The target is a DUF385 domain-containing protein from Actinomycetota, and the sequence shown may be just one domain of it.

Target sequence: MLKVEGDLLRYNMNWLENLGAFGRDPKAKISDLNSVTRHKNPWTTEVLRGIRAPGTGFPFLIMLGTMWHRRGRDFCVVYKRNPVLILEFNGAGFKRWVIPDTRENLEVLKSAKPRVDLPE

The site is largely hydrophobic. It takes in target W15, L16, N18, L19 and G20 in helices, T56, F58, L61, I62, L64 and Y79 in strands, and F22, G23, R24, P54, G55 and K80 in loops.

The binder is a nanobody, numbered sequentially along its chain, and every replacement is made in it. All structures and outcomes here are computed, with nothing measured.

Starting nanobody, the first running best: QVQLVESGGGLVQAGDSLRLSCAASGRTSGIVVMGWFRQAPGKERERVASINLGGGITDYADSVKGRFTISRDNAKRTLYLQMNTLKPEDTAVYYCAALLSGPLVYWGQGTQVTVSS

Q: In CDR2, S50 hydrogen-bonds to the target's L19 backbone and packs against its F22, which binder T58 only grazes. In CDR3, P103 rests on target L16, I62 and Y79. What does S50Y/T58I/P103Y, that is S50->Y/T58->I/P103->Y, do?

A: It ranks far lower than the start, with no reliable pose. Two tyrosines may crowd places that suit compact residues, but the three replacements cannot be judged separately.

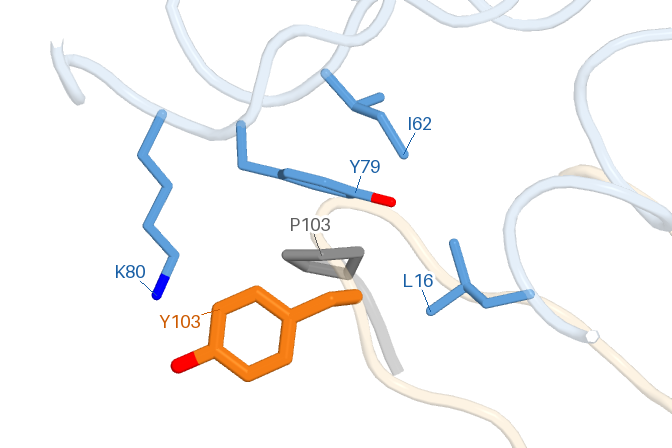
P103->Y is laid onto the earlier pose near target L16, I62, Y79 and K80, with the old side chain gray, the new one orange and the target's residues blue. Here and below, any dashes link polar atoms that lie close in one sampled model; the text follows the consensus of the predictions, so the two can differ.

Q: D59 in CDR2 lies against target F22. How does D59->M fare?

A: Predicted affinity falls steeply, and the complex becomes uncertain. Methionine might seem a good partner for an aromatic ring, but target R24 is nearby and may favor aspartate's negative charge.

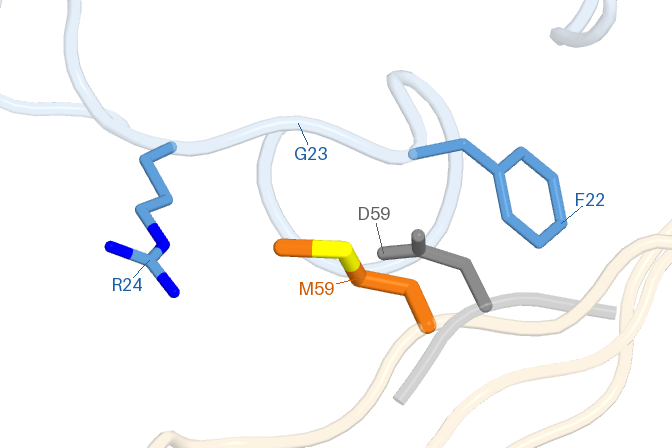
D59->M is shown with target F22, G23 and R24.

Q: S50->L puts a hydrophobic side chain where serine bonds to the target's L19 backbone and touches its F22. What follows?

A: The replacement is predicted to be strongly deleterious, leaving no dependable pose. Leucine is bulkier and has no hydroxyl, so this spot probably needs serine's small size, its hydrogen bond, or both.

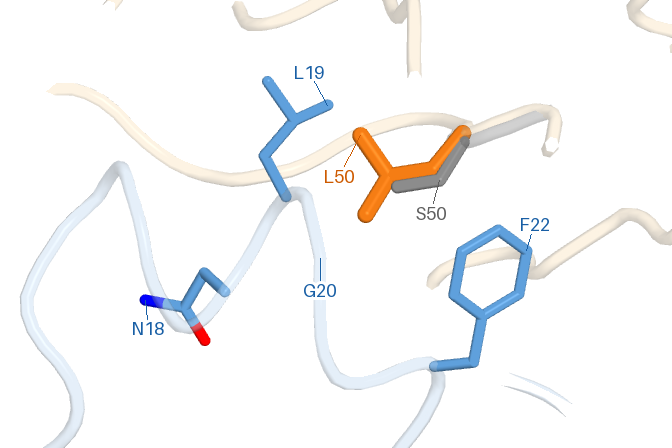
S50->L is laid onto the earlier pose beside target N18, L19, G20 and F22.

Q: G102 in CDR3 just brushes target K80. What about G102->P?

A: The design scores far below the running best and cannot be placed with confidence. So faint a contact explains little. Glycine may permit a backbone shape that proline forbids, especially next to binder P103.

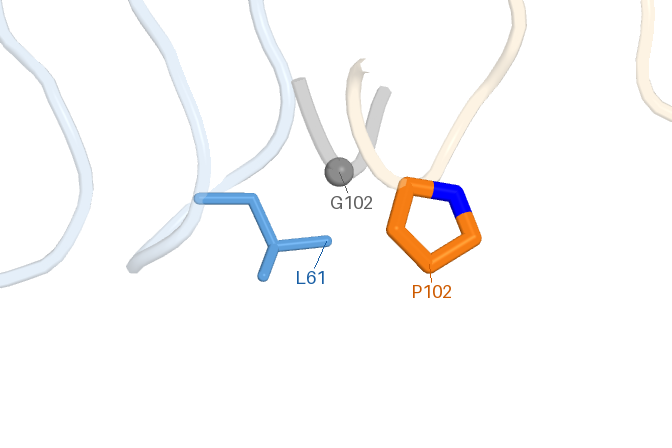
G102->P is shown near target L61.

Q: V105 in CDR3 packs against target L16. What does V105->L do?

A: Predicted affinity rises sharply, and this becomes the running best. L105 reaches target W15 as well as L16, so the longer side chain probably covers the hydrophobic face of the helix better. Elsewhere, the backbone of binder R45 gains a hydrogen bond to target W15, and binder N52 gains one to the target's G55 backbone.

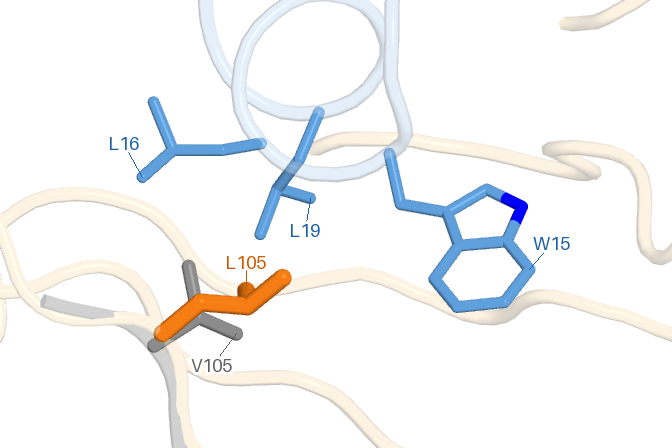
V105->L is shown with target W15, L16 and L19.

Q: V33 in CDR1 touches target L19 and F22, binder G55 in CDR2 has no steady contact, and S101 in CDR3 lies on target F58. How does V33->T/G55->S/S101->R compare?

A: The set is predicted to be neutral and is not kept. T33 retains valine's contacts and hydrogen-bonds to target T56, R101 spans target F58 and L61, and S55 stays clear of the target. Losses may offset these gains: binder V32 shifts from target F58 to T56, and binder D59 loses the salt bridge to target R24 that it has in the running best.

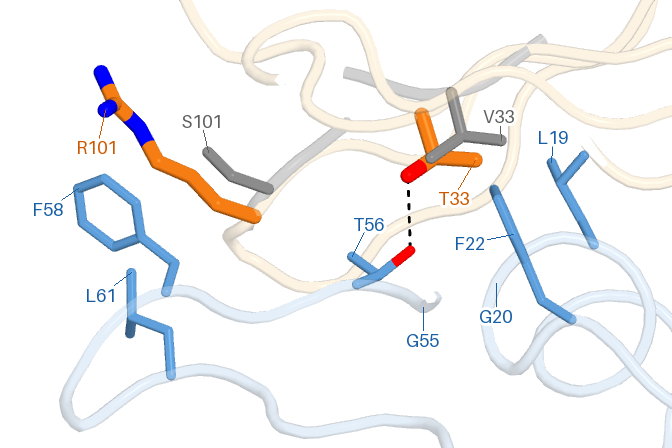
V33->T and S101->R are shown with target L19, F22, T56, F58 and L61.

Q: S50 bonds to the target's L19 backbone, D59 touches target F22 and pairs with R24, and G102 skims target L61 and K80. What comes of S50->D/D59->G/G102->L?

A: The design ranks far lower and has no trustworthy pose. Plausible costs include a charge pressed against a hydrophobic patch, a lost salt bridge and a less flexible CDR3, though their shares are unknown.

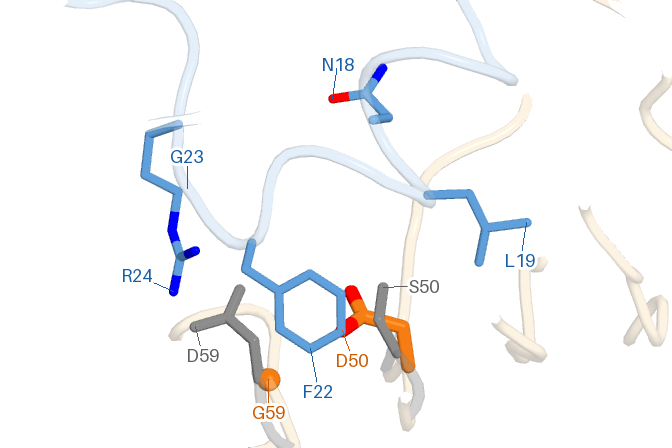
S50->D and D59->G are laid onto the earlier pose near target L19, F22, G23 and R24.

Q: V32 in CDR1 and S101 both lie on target F58, while N52 in CDR2 touches target F22 and bonds to the target's G55 backbone. What is expected of V32->G/N52->F/S101->R?

A: It is predicted to weaken binding greatly, with the pose left in doubt. Since R101 also appears in a neutral design, suspicion falls more on stripping the side chain from position 32 or losing asparagine's hydrogen bond.

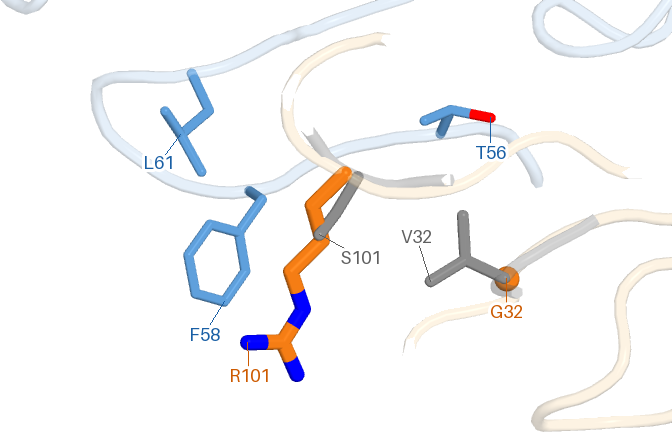
S101->R and V32->G are shown with target T56, F58 and L61.

Q: In the running best, P103 sits on target I62 and Y79. Where does P103->I rank?

A: It ranks lower. I103 keeps both contacts and adds target K80, so the contacts do not explain the drop. Proline's ring may help hold CDR3 in shape.

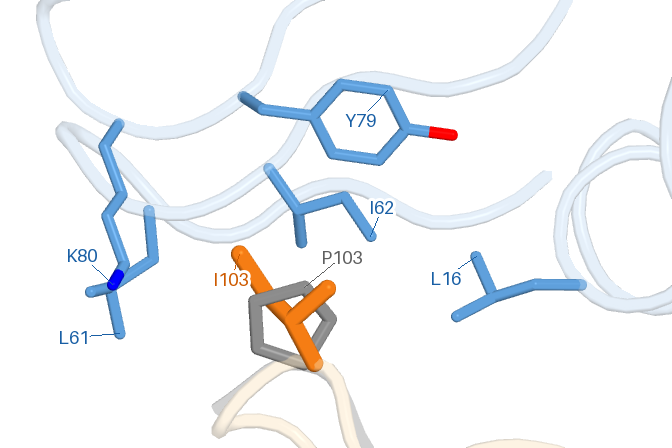
P103->I is shown with target I62, Y79 and K80.

Q: L99 in CDR3 packs among target L16, L19 and T56. S50 bonds to the target's L19 backbone, and T58 barely meets target F22. What happens with S50->F/T58->Y/L99->H?

A: Predicted affinity drops a long way, and no clear binding mode emerges. Phenylalanine probably shares leucine's problems at position 50, and polar histidine may sit poorly between the target's leucines.

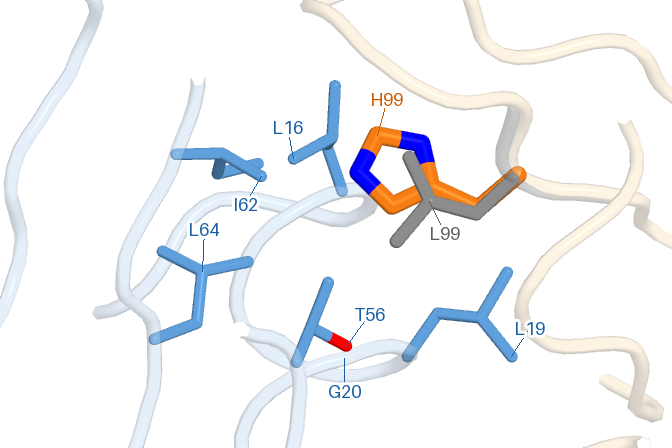
L99->H is laid onto the earlier pose among target L16, L19, T56 and I62.

Q: I51 in CDR2 grazes target F22, L99 contacts target L16, L19 and T56, and G102 brushes target L61 and K80. How does I51->G/L99->P/G102->Y do?

A: It scores far below the running best, without a credible pose. Any of the three could disturb the binder's own structure, and proline also lacks leucine's reach toward the target helix.

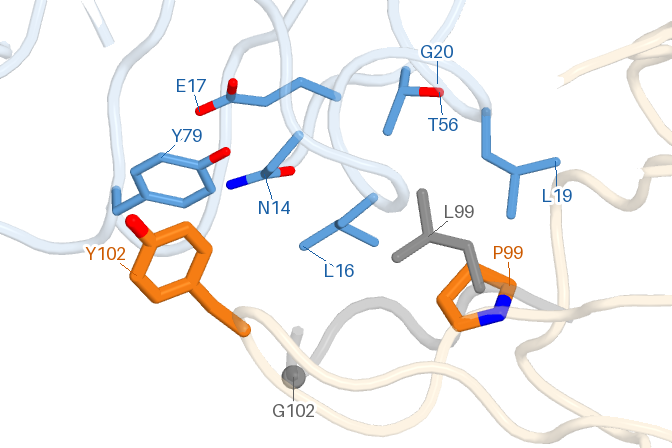
L99->P and G102->Y are shown near target L16, L19, T56 and Y79.

Q: D59 pairs with target R24, L99 packs on target L16, L19 and T56, and P103 meets target I62 and Y79. What is the effect of D59->V/L99->N/P103->Y?

A: The combination is predicted to be highly deleterious, and its placement is unresolved. It removes a charge, makes a hydrophobic contact polar and frees a constrained backbone, any of which could matter.

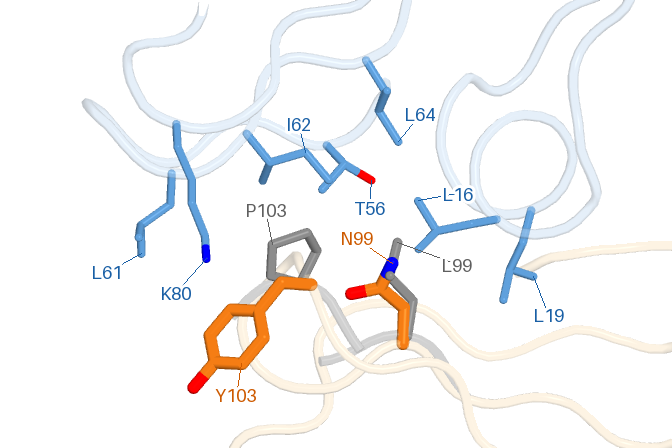
L99->N and P103->Y are laid onto the earlier pose near target L16, L19, I62 and K80.

Q: V33 contacts target L19 and F22, S101 target F58, and P103 target I62 and Y79. What does V33->T/S101->G/P103->I give?

A: The design ranks far lower. T33 again bonds to target T56 and I103 again adds target K80, but G101 only grazes target L61 and I62. Binder V32 also leaves target F58, binder L99 leaves target L19, and binder N52 loses its hydrogen bond. Uncovering F58 may compound the cost predicted for P103->I alone.

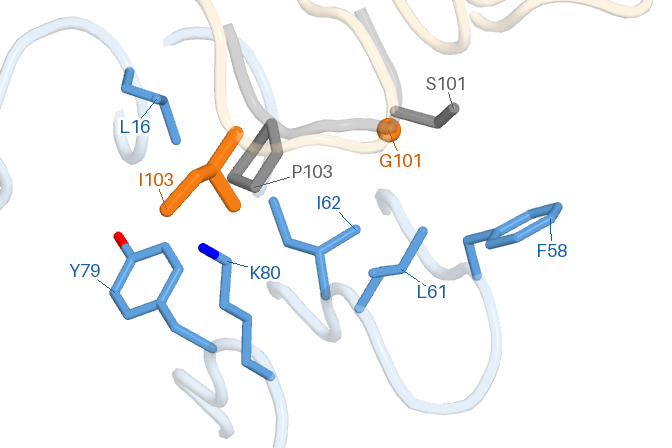
P103->I and S101->G are shown with target F58, L61, I62, Y79 and K80.

Q: I57 in CDR2 rests on target P54, L99 on target L16, L19 and T56, and S101 on target F58. How about I57->G/L99->A/S101->L?

A: Predicted binding weakens markedly. L101 covers target F58 and L61, but G57 gives up target P54 and A99 scarcely reaches target L16 and L19. Binder V32 and V33 lose target F58 and F22, respectively. The two shortened side chains probably sacrifice more packing than L101 supplies.

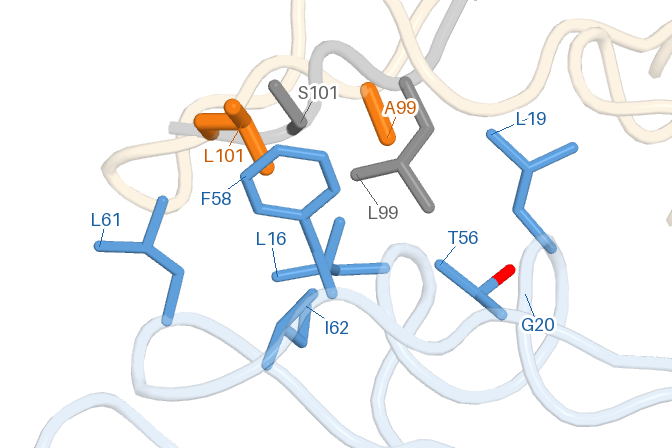
L99->A and S101->L are shown with target L16, L19, T56, F58 and L61.

Q: V32 and S101 flank target F58, and V33 touches target L19 and F22. What results from V32->L/V33->T/S101->R?

A: The set is predicted to be beneficial and becomes the running best. L32 touches both target T56 and F58, T33 bonds to target T56, and R101 lies along target F58 and L61. In the neutral design with T33 and R101, valine slips off F58, so leucine's reach may make the difference. That design also carries G55->S, however, so the comparison is imperfect.

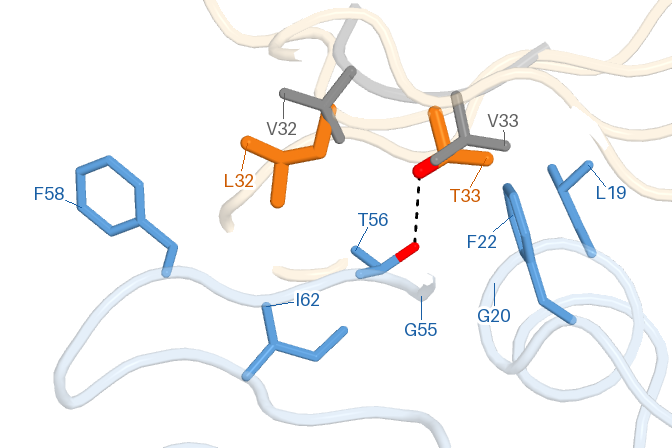
V33->T and V32->L are shown with target L19, F22, T56 and F58.

Q: S50 bonds to the target's L19 backbone, A97 in CDR3 lightly touches that same leucine, and L105 covers target W15 and L16. What does S50->P/A97->G/L105->A do?

A: Predicted affinity falls heavily, and the pose is no longer reliable. Proline lacks serine's hydroxyl, and alanine is probably too short to cover the helix as L105 does, though neither effect is isolated.

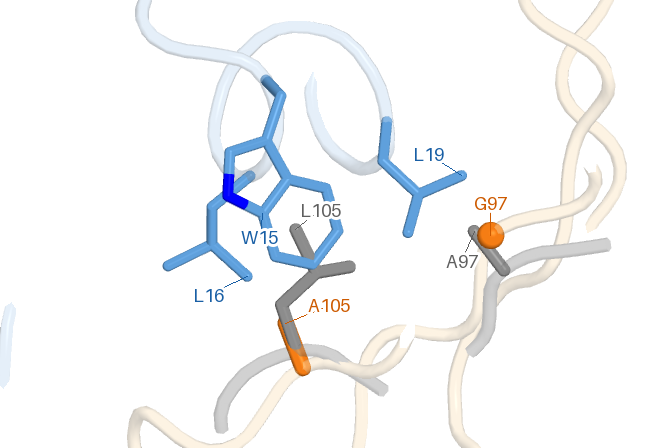
L105->A and A97->G are shown with target W15, L16 and L19.

Q: Binder G55 makes no steady contact, I57 lies on target P54, and L104 in CDR3 skims target L16. How does G55->S/I57->R/L104->E compare?

A: It scores above the running best and takes its place. The three positions keep much the same contacts, and binder T33 loses target F22, so contacts do not account for the gain. Polar side chains may simply suit these peripheral positions.

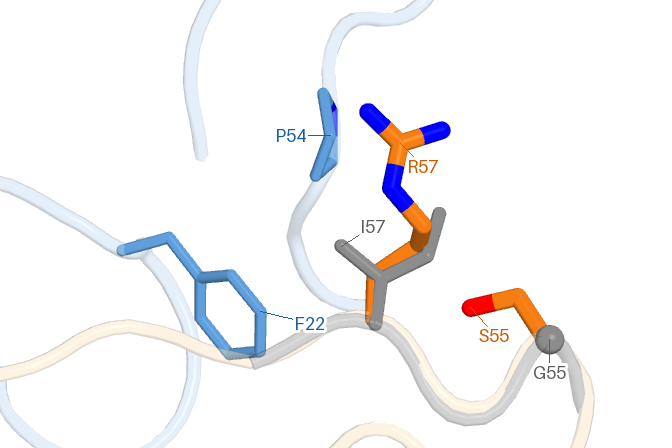
I57->R and G55->S are shown near target F22 and P54.

Q: L32 touches target T56 and F58, I51 grazes target F22, and N52 bonds to the target's G55 backbone. What comes of L32->I/I51->F/N52->Y?

A: The set is predicted to weaken binding and is not kept. Y52 packs on target G20, F22 and G55 and bonds to the backbones of target A21 and F22. However, I32 misses target F58, F51 makes no steady contact, and binder S50 loses target F22. These losses may outweigh the tyrosine's new contacts.

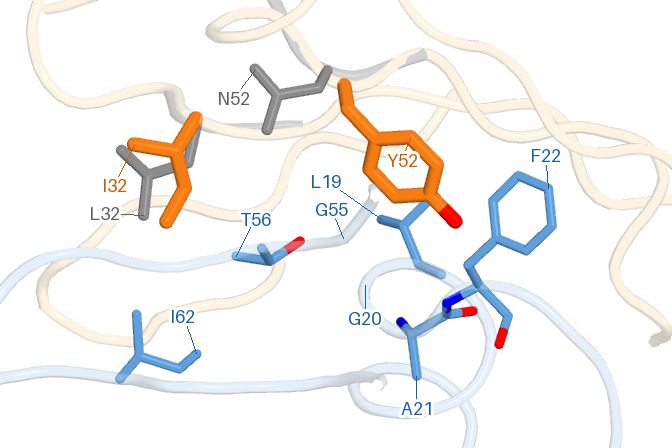
N52->Y and L32->I are shown with target G20, A21, F22, G55 and T56.

The best design overall carries V32->L/V33->T/G55->S/I57->R/S101->R/L104->E/V105->L. It ranks far higher than the start, and its interface is predicted with confidence.

Final nanobody: QVQLVESGGGLVQAGDSLRLSCAASGRTSGILTMGWFRQAPGKERERVASINLGSGRTDYADSVKGRFTISRDNAKRTLYLQMNTLKPEDTAVYYCAALLRGPELYWGQGTQVTVSS

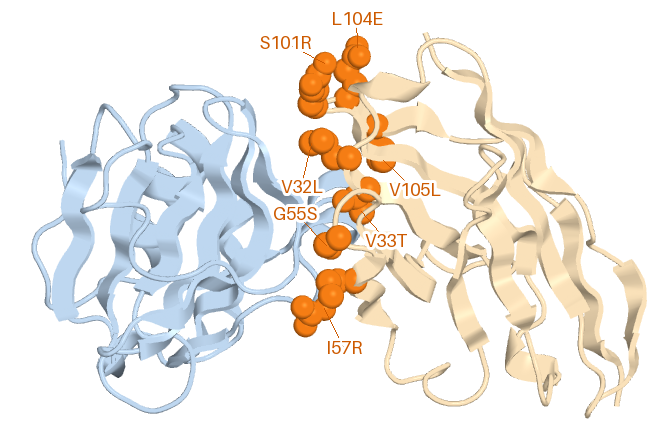
The whole final complex shows the target in pale blue and the binder in pale orange, with side chains that differ from the start as orange spheres.

For this target, the predictions favor hydrophobic coverage of the helix bearing W15, L16 and L19. Leucine at binder position 105 is the clearest gain, supported by binder L99 and framework F37 and W107. Along the target's T56, F58 and L61, they favor leucine at binder position 32, a hydrogen-bonding threonine at 33 and a long arginine at 101, though these improve the ranking only as a group. Binder P103 is preferred against target I62 and Y79.

Polar contacts complete the modelled interface. Binder R47, S50 and N52 bond to the backbones of target N18, L19 and G55, respectively. Binder D59 lies against target F22 and bonds to the G23 backbone, while binder D62 pairs with target R24. Peripheral binder positions 55, 57 and 104 accept polar or charged residues.

The predictions disfavor a bulky residue at binder position 50, methionine in place of D59, proline in place of G102 and isoleucine in place of P103. Every design that replaces L99 or withdraws from target F58 without other coverage also ranks lower, although each carries several replacements.